# Side-chain choices in a minibinder for a BrnT family toxin

The surface that this 85-residue minibinder covers on its target, a bacterial BrnT family toxin, includes a short helix near the N-terminus, the loop after it, the end of a second helix and the edge of a strand. It mixes exposed aromatic rings with polar and acidic side chains. All structures and binding effects described here are computed, not measured.

Target sequence: MMNWAQIAGFDWNEGNSRKNSEKHSVGQSEAEAIFFNEPLLVLEDSKHSQTEARLHALGETDDARLLHITFTLRHNDTLIRVISARDMHRKERAVYEQVKKDS

Starting binder: MVLTLKTYVRALIGNMRALMEARRSGRISAAEWEEESSRKLRFQYEWYRHLERRRKRAGGDLAARIDEALSDFDAFFAELRAFLG

Predicted complex (target, then binder):
Amino acid sequence: MMNWAQIAGFDWNEGNSRKNSEKHSVGQSEAEAIFFNEPLLVLEDSKHSQTEARLHALGETDDARLLHITFTLRHNDTLIRVISARDMHRKERAVYEQVKKDS
Amino acid sequence: MVLTLKTYVRALIGNMRALMEARRSGRISAAEWEEESSRKLRFQYEWYRHLERRRKRAGGDLAARIDEALSDFDAFFAELRAFLG
């Protein structure tokens, strides 16, 4: 069970910042925005339980852009390290919109 | 897990209150308090500023939820100021 209360920031460097901007046209501040907006749907990926935990977020930016973000936690689970940020696929949007209705 | 403004903001505040209690009880030093609290407070202020920006464009139910979250932070910041003396 993930404890969001201890999150205190983001872990960015050239490796993840430029990659996401170039590949999916998602800026660093855009990716961060979904973590400050409601609702945020967070799912764990059990396939990677041996090494670094991998997590998936569905959320929206300030301009209602719907993003899927793959991330991990660094520095004793206090920093969000974005691995990949992209627009939601059709099925992800359907799930997210249902979550919005139920929230 | 689904996160909403109310639950997440109150979780962040609760985490900070636990740190304040640890300092009050002597479980952590003043130096530990300063290091840990500064990181948490910076993140809370980033949240606050983000909510303020979003509030300018929000209406209806979202605006009410943002106002409640900002009020919760304001009440907490007053509590923190009193704690610091």

Each variant makes one replacement in the parent, meaning the best design so far, and is compared with that parent.

## 1. R65Q

Is the R65Q variant a weaker or stronger partner for the target?

Result: Weaker, by prediction. In the parent, R65 on the binder's third helix lies against target E38 and forms a salt bridge with it. Glutamine is polar but uncharged, so losing that pairing may be the cost. The variant cannot be placed reliably on the target, which leaves its contacts unknown.

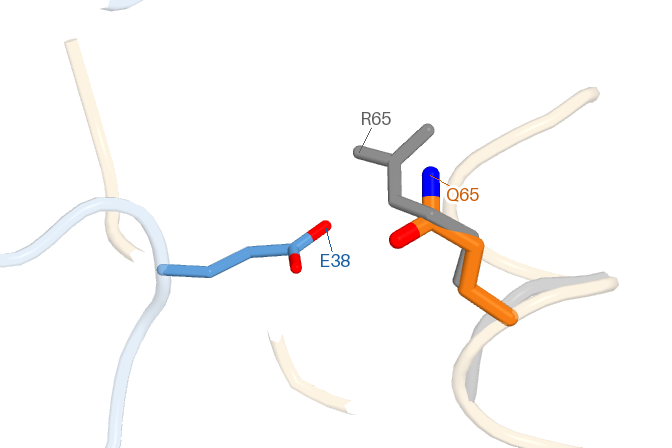
R65Q near target E38, with the variant laid onto the parent's pose, the old side chain in gray, the new one in orange and the target in blue. These views use one predicted model apiece and draw its polar contacts as dashes; the text counts only contacts that most of the models share.

## 2. R65V

After the R65V replacement, does binding to the target go down?

Result: Yes, predicted binding goes down. Valine is short and nonpolar, cannot reproduce arginine's salt bridge to target E38, and is less at home in a helix. Again the binding arrangement is uncertain, so these explanations rest on general chemistry.

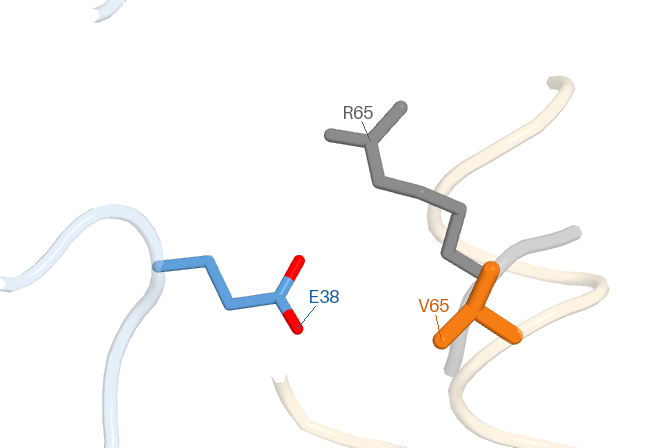
The R65V replacement beside target E38.

## 3. Y8F

What happens to binding in the Y8F variant?

Result: It is predicted to stay put, and the parent is kept. Y8, on the binder's first helix, rests against target W4, and phenylalanine does the same. Binder M1 loses its contact with target M2, with no evident penalty. The tyrosine hydroxyl seems to contribute little.

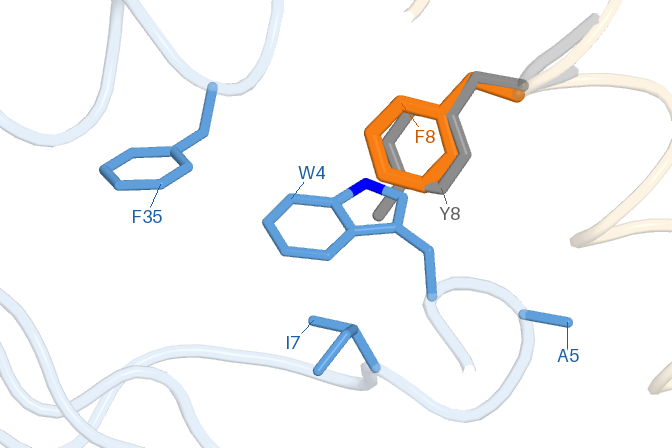
Y8F with target W4, A5, I7 and F35.

## 4. V2Y

Would the V2Y variant be preferred over the parent for engaging the target?

Result: No, the parent is expected to bind better. Binder V2 touches target V99 from a short strand, where its neighbors M1 and L3 make backbone hydrogen bonds to target V42 and L40. A bulky tyrosine may disturb this pairing, but the variant gives no trustworthy model of the complex in which to check.

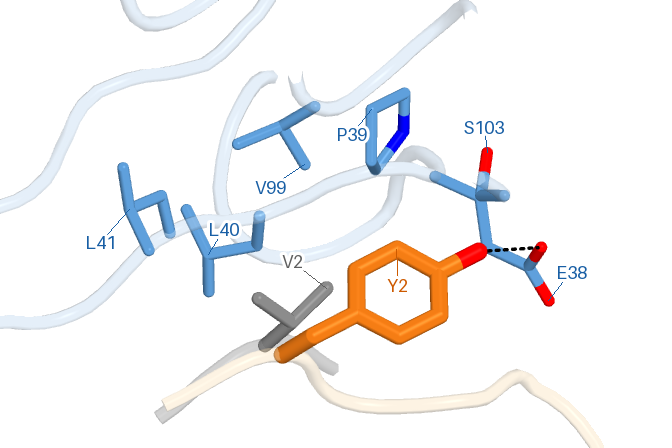
V2Y with target E38, P39, L40, L41, V99 and S103.

## 5. E46R

Does the E46R variant lose or gain affinity relative to the parent?

Result: It gains a great deal of predicted affinity and becomes the parent. E46, on the binder's second helix, only grazes target F36. Arginine lies against that ring and forms a salt bridge with target E32. Reversing the charge probably turns an unfavorable approach between two acids into an attraction.

Further along the helix, binder H50 trades a hydrogen bond to target D62 for one to the backbone of target F36. Binder R54 stops packing against target N37, and binder R57 loses its salt bridge to target D63. The gains apparently outweigh these losses.

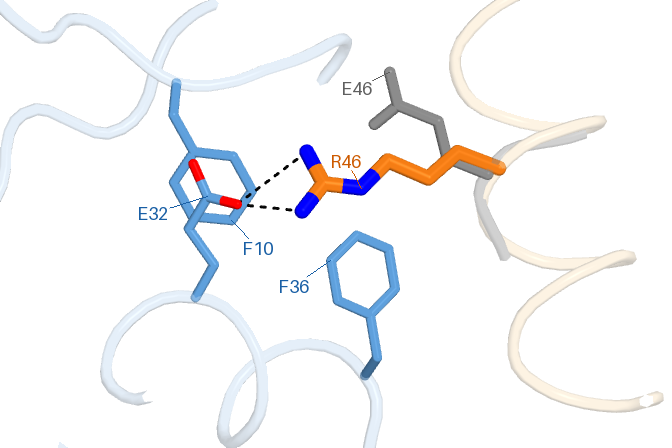
E46R with target F10, E32 and F36.

## 6. L5R

Is the L5R variant a weaker or stronger partner for the target?

Result: Much weaker, according to the prediction. L5, at the start of the binder's first helix, touches target E38 and hydrogen-bonds to it through the backbone. Arginine keeps both interactions and adds a salt bridge to the same residue, while binder H50 and R54 gain polar contacts with target D62.

These contacts do not explain the large drop. One possibility is that drawing a charged group out of water at this site costs more than the salt bridge returns.

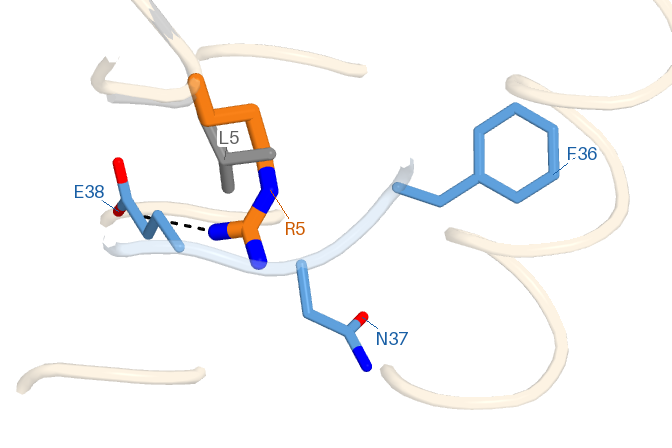
L5R with target F36, N37 and E38.

## 7. W47F

After the W47F replacement, does binding to the target go down?

Result: No, computed binding rises sharply, and W47F joins E46R in the parent. Both the old and the new ring press against target F36 from the binder's second helix. Elsewhere, binder L5 now reaches target N37 and binder R54 forms a salt bridge with target D62, while binder H50 loses its hydrogen bond to the backbone of target F36. The smaller ring may let the surrounding surfaces settle together more closely.

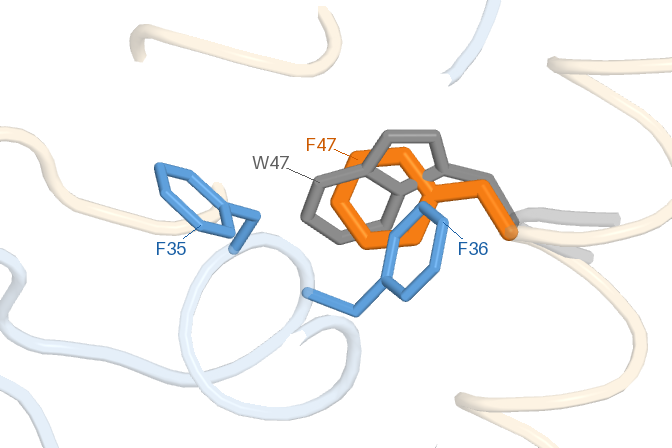
W47F with target F35 and F36.

## 8. T4I

What happens to binding in the T4I variant?

Result: It is predicted to go down. T4, in the loop between the binder's strand and first helix, makes only glancing contact with target E38. Isoleucine packs against that glutamate, and binder H50 gains a contact with target A33, so the contacts offer no clear reason for the decline. A small polar residue may be better suited to a loop beside a charged group.

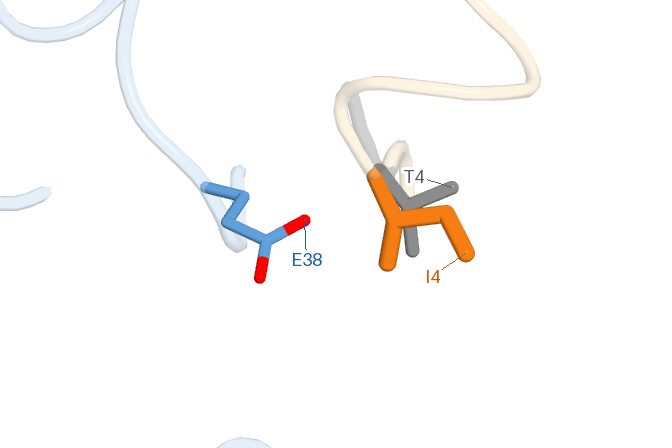
T4I beside target E38.

## 9. F47Y

Would the F47Y variant be preferred over the parent for engaging the target?

Result: No, modelled binding is better for the parent. Tyrosine meets target F36 as phenylalanine does, but binder L5 loses contact with target N37. The added hydroxyl finds no hydrogen-bond partner on the target, and its bulk and polarity may spoil a close nonpolar fit.

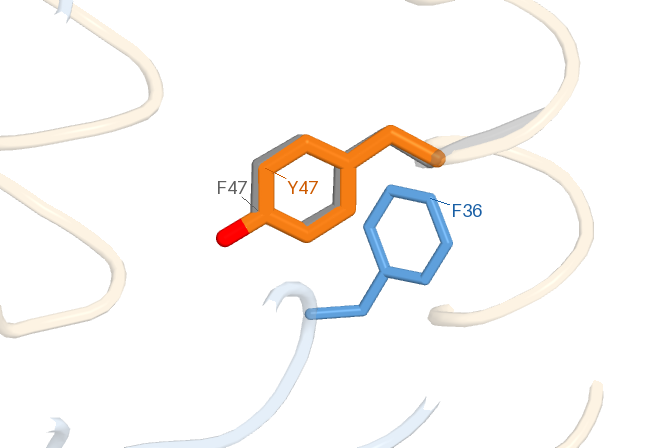
F47Y beside target F36.

## 10. R46H

Does the R46H variant lose or gain affinity relative to the parent?

Result: It loses predicted affinity. Histidine preserves the packing against target F36 but gives up the salt bridge to target E32, and a new contact between binder H50 and target A33 does not compensate. Histidine is shorter than arginine and mostly neutral, which suggests that reach and positive charge matter at binder position 46.

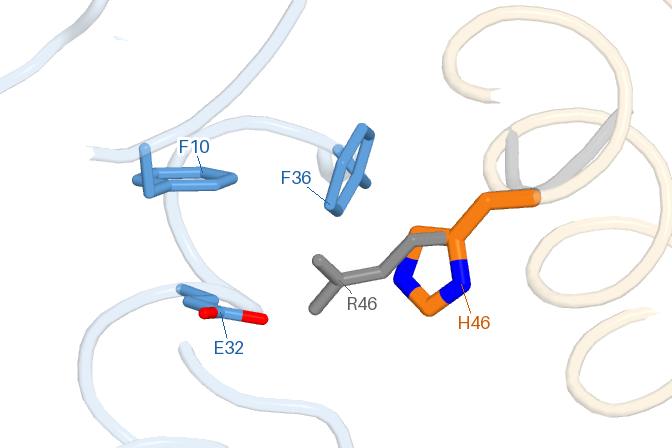
R46H with target F10, E32 and F36.

## 11. F47L

Is the F47L variant a weaker or stronger partner for the target?

Result: It is expected to be weaker. Leucine still touches target F36, but the contact between binder L5 and target N37 disappears, as it does with tyrosine. Being nonpolar and smaller than tryptophan is apparently not enough. Phenylalanine may suit the site because it offers a flat ring with no extra bulk or polar group.

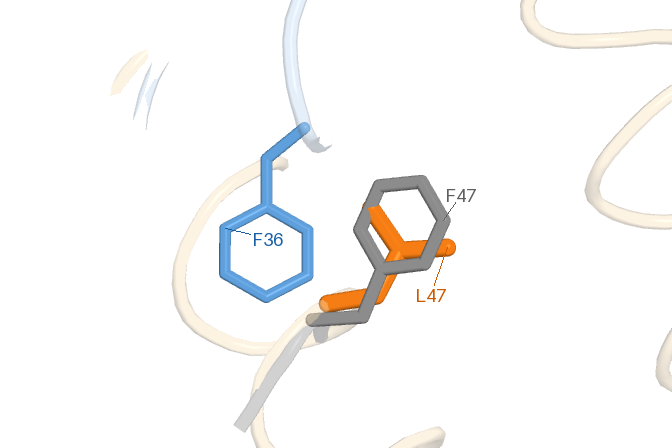
F47L beside target F36.

## 12. R65H

After the R65H replacement, does binding to the target go down?

Result: No, predicted binding stays about level, and the parent keeps its arginine. Histidine still lies against target E38 and makes a hydrogen bond in place of the salt bridge. A full positive charge therefore seems optional here if a polar contact survives. Glutamine can also donate hydrogen bonds yet fares worse in the starting design, so shape or the surrounding interface may matter too.

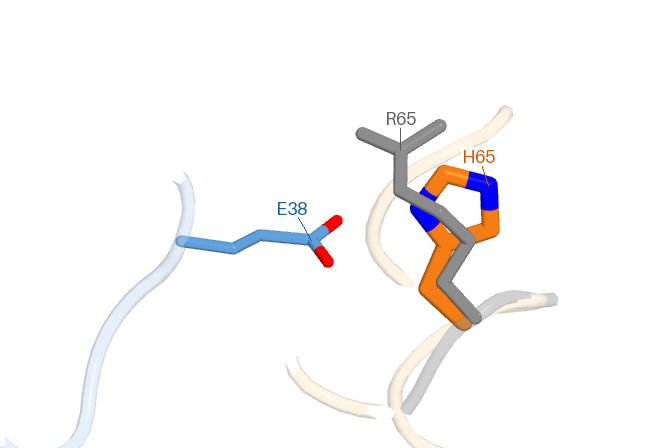
R65H beside target E38.

## 13. F43L

What happens to binding in the F43L variant?

Result: Computed binding falls steeply. F43, on the binder's second helix, spans target I7, A8, G9 and F36, whereas leucine reaches only A8 and F36. Binder L5 also loses target N37, and binder L12 loses target A5. New hydrogen bonds from binder Y8 and N15 to the target backbone do not make up the difference. The broad ring probably fills a space between the target's loop and helix that leucine cannot.

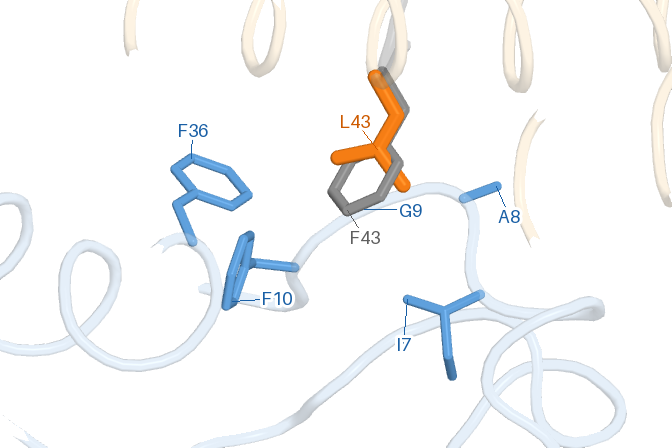
F43L with target I7, A8, G9, F10 and F36.

## 14. L5Y

Would the L5Y variant be preferred over the parent for engaging the target?

Result: No, the parent is predicted to bind better. Tyrosine retains leucine's packing against target N37 and E38, along with the backbone hydrogen bond to the latter. Binder H50 gains a hydrogen bond to the backbone of target F36, but binder R54 loses its packing and salt bridge with target D62. Taken with L5R, this suggests that the site accommodates larger, more polar side chains poorly.

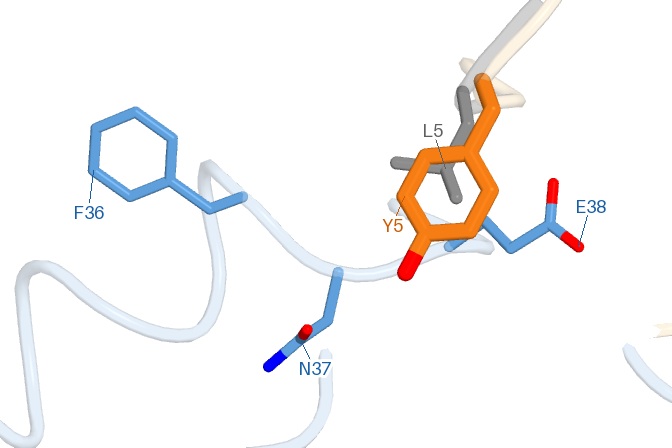
L5Y with target F36, N37 and E38.

## 15. H50A

Does the H50A variant lose or gain affinity relative to the parent?

Result: It loses modelled affinity. In this comparison the parent's H50, on the second helix, rests on target F36 and hydrogen-bonds to target N37 and D62. Alanine keeps only the contact with the ring. Binder R54 also lets go of target D62, although binder R57 picks up a hydrogen bond to that residue's backbone. Histidine probably helps by serving both the aromatic patch and its polar border.

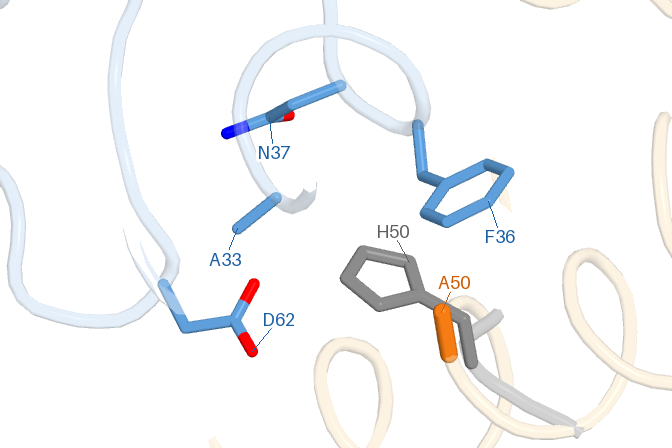
H50A with target A33, F36, N37 and D62.

## 16. R54G

Is the R54G variant a weaker or stronger partner for the target?

Result: Apparently neither, by prediction, so the parent stays. R54, late in the binder's second helix, hydrogen-bonds to target N37 and forms a salt bridge with target D62. Glycine makes no lasting contact with the target, and binder L5 slips away from target N37. The level outcome is hard to read from these losses. Perhaps a flexible arginine at the rim gains little by exchanging water for protein partners.

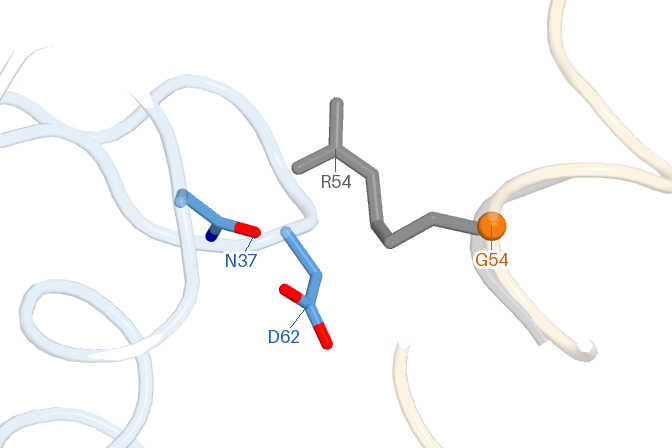
R54G with target N37 and D62.

## 17. R65V in the current parent

With E46R and W47F present, does the R65V replacement lower binding to the target?

Result: Yes, predicted binding goes down, as it does in the starting design. Valine scarcely reaches target E38 and the salt bridge is gone, while binder R54 gains packing against target N37. A polar partner for target E38 seems to remain useful even after the improvements to the second helix.

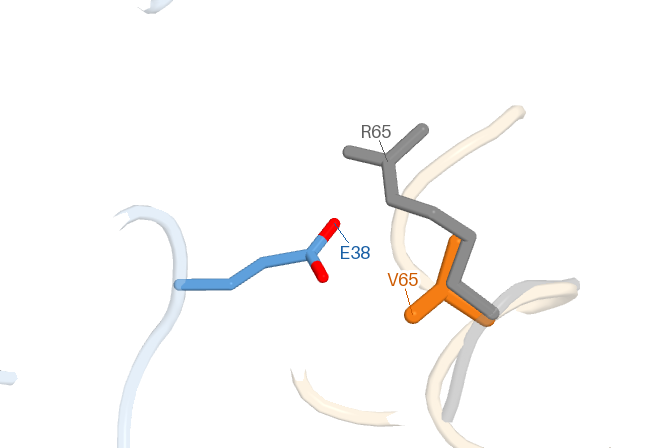
R65V beside target E38.

## 18. Y8S

What happens to binding in the Y8S variant?

Result: It is predicted to go up, and Y8S is carried forward. Serine keeps the contact with target W4, and its backbone now hydrogen-bonds to that residue. Binder L12 also comes to rest on target W4, and binder M1 gains packing against target M2 and V42. Since removing only the hydroxyl in Y8F changes little, shedding the bulky ring may be what lets this end of the binder sit closer.

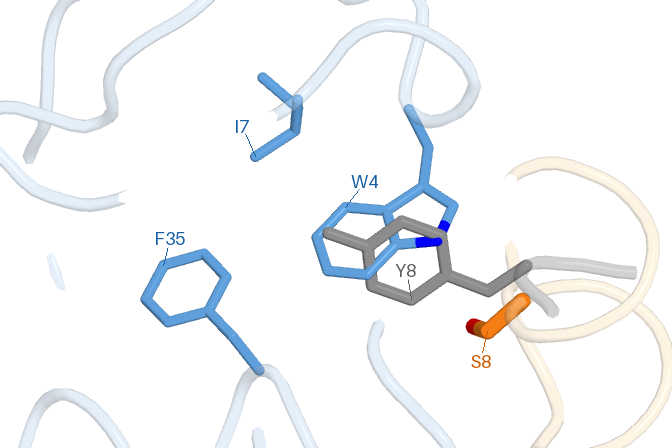
Y8S with target W4, I7 and F35.

## The resulting design

The best design overall carries E46R, W47F and Y8S. It is predicted to bind far better than the start, and its interface is modelled with confidence.

Final binder: MVLTLKTSVRALIGNMRALMEARRSGRISAAEWEEESSRKLRFQYRFYRHLERRRKRAGGDLAARIDEALSDFDAFFAELRAFLG

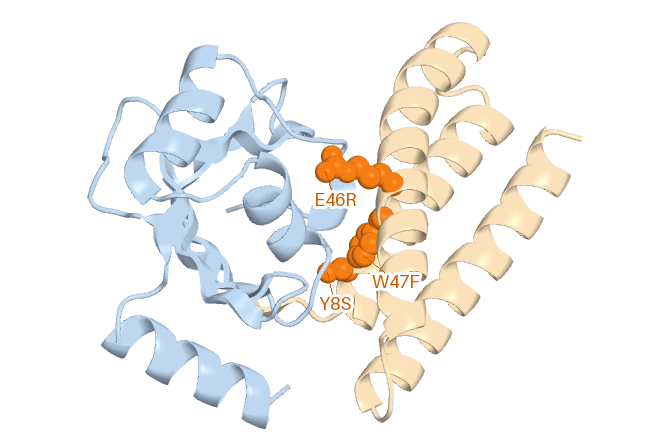
The whole final complex, with the target in pale blue, the binder in pale orange and the side chains that differ from the start as orange spheres.

## What this target wants from a binder

The predictions favor a binder helix that gathers around target F36. On that helix, F43 supplies a broad ring that also covers the target loop from I7 to F10, and position 47 does better with phenylalanine than with tryptophan, tyrosine or leucine. Binder position 46 favors a long, positive side chain that reaches target E32, while binder H50 combines packing with a hydrogen bond to target N37.

At the binder's N-terminus, the favored design pairs a short strand with target L40 and V42, keeps V2, T4 and L5, and presents a small serine at position 8 to target W4. Target E38 is served about equally by arginine or histidine at binder position 65, and the side chain of binder R54 appears dispensable.

The binder changes to avoid, by these predictions, are above all arginine at 5, leucine at 43, and a return to glutamate at 46 or tryptophan at 47. Tyrosine at 2 or 5, isoleucine at 4, histidine at 46, alanine at 50, and valine or glutamine at 65 are also disfavored. An added salt bridge or packing contact seems to help only where the side chain also fits its site.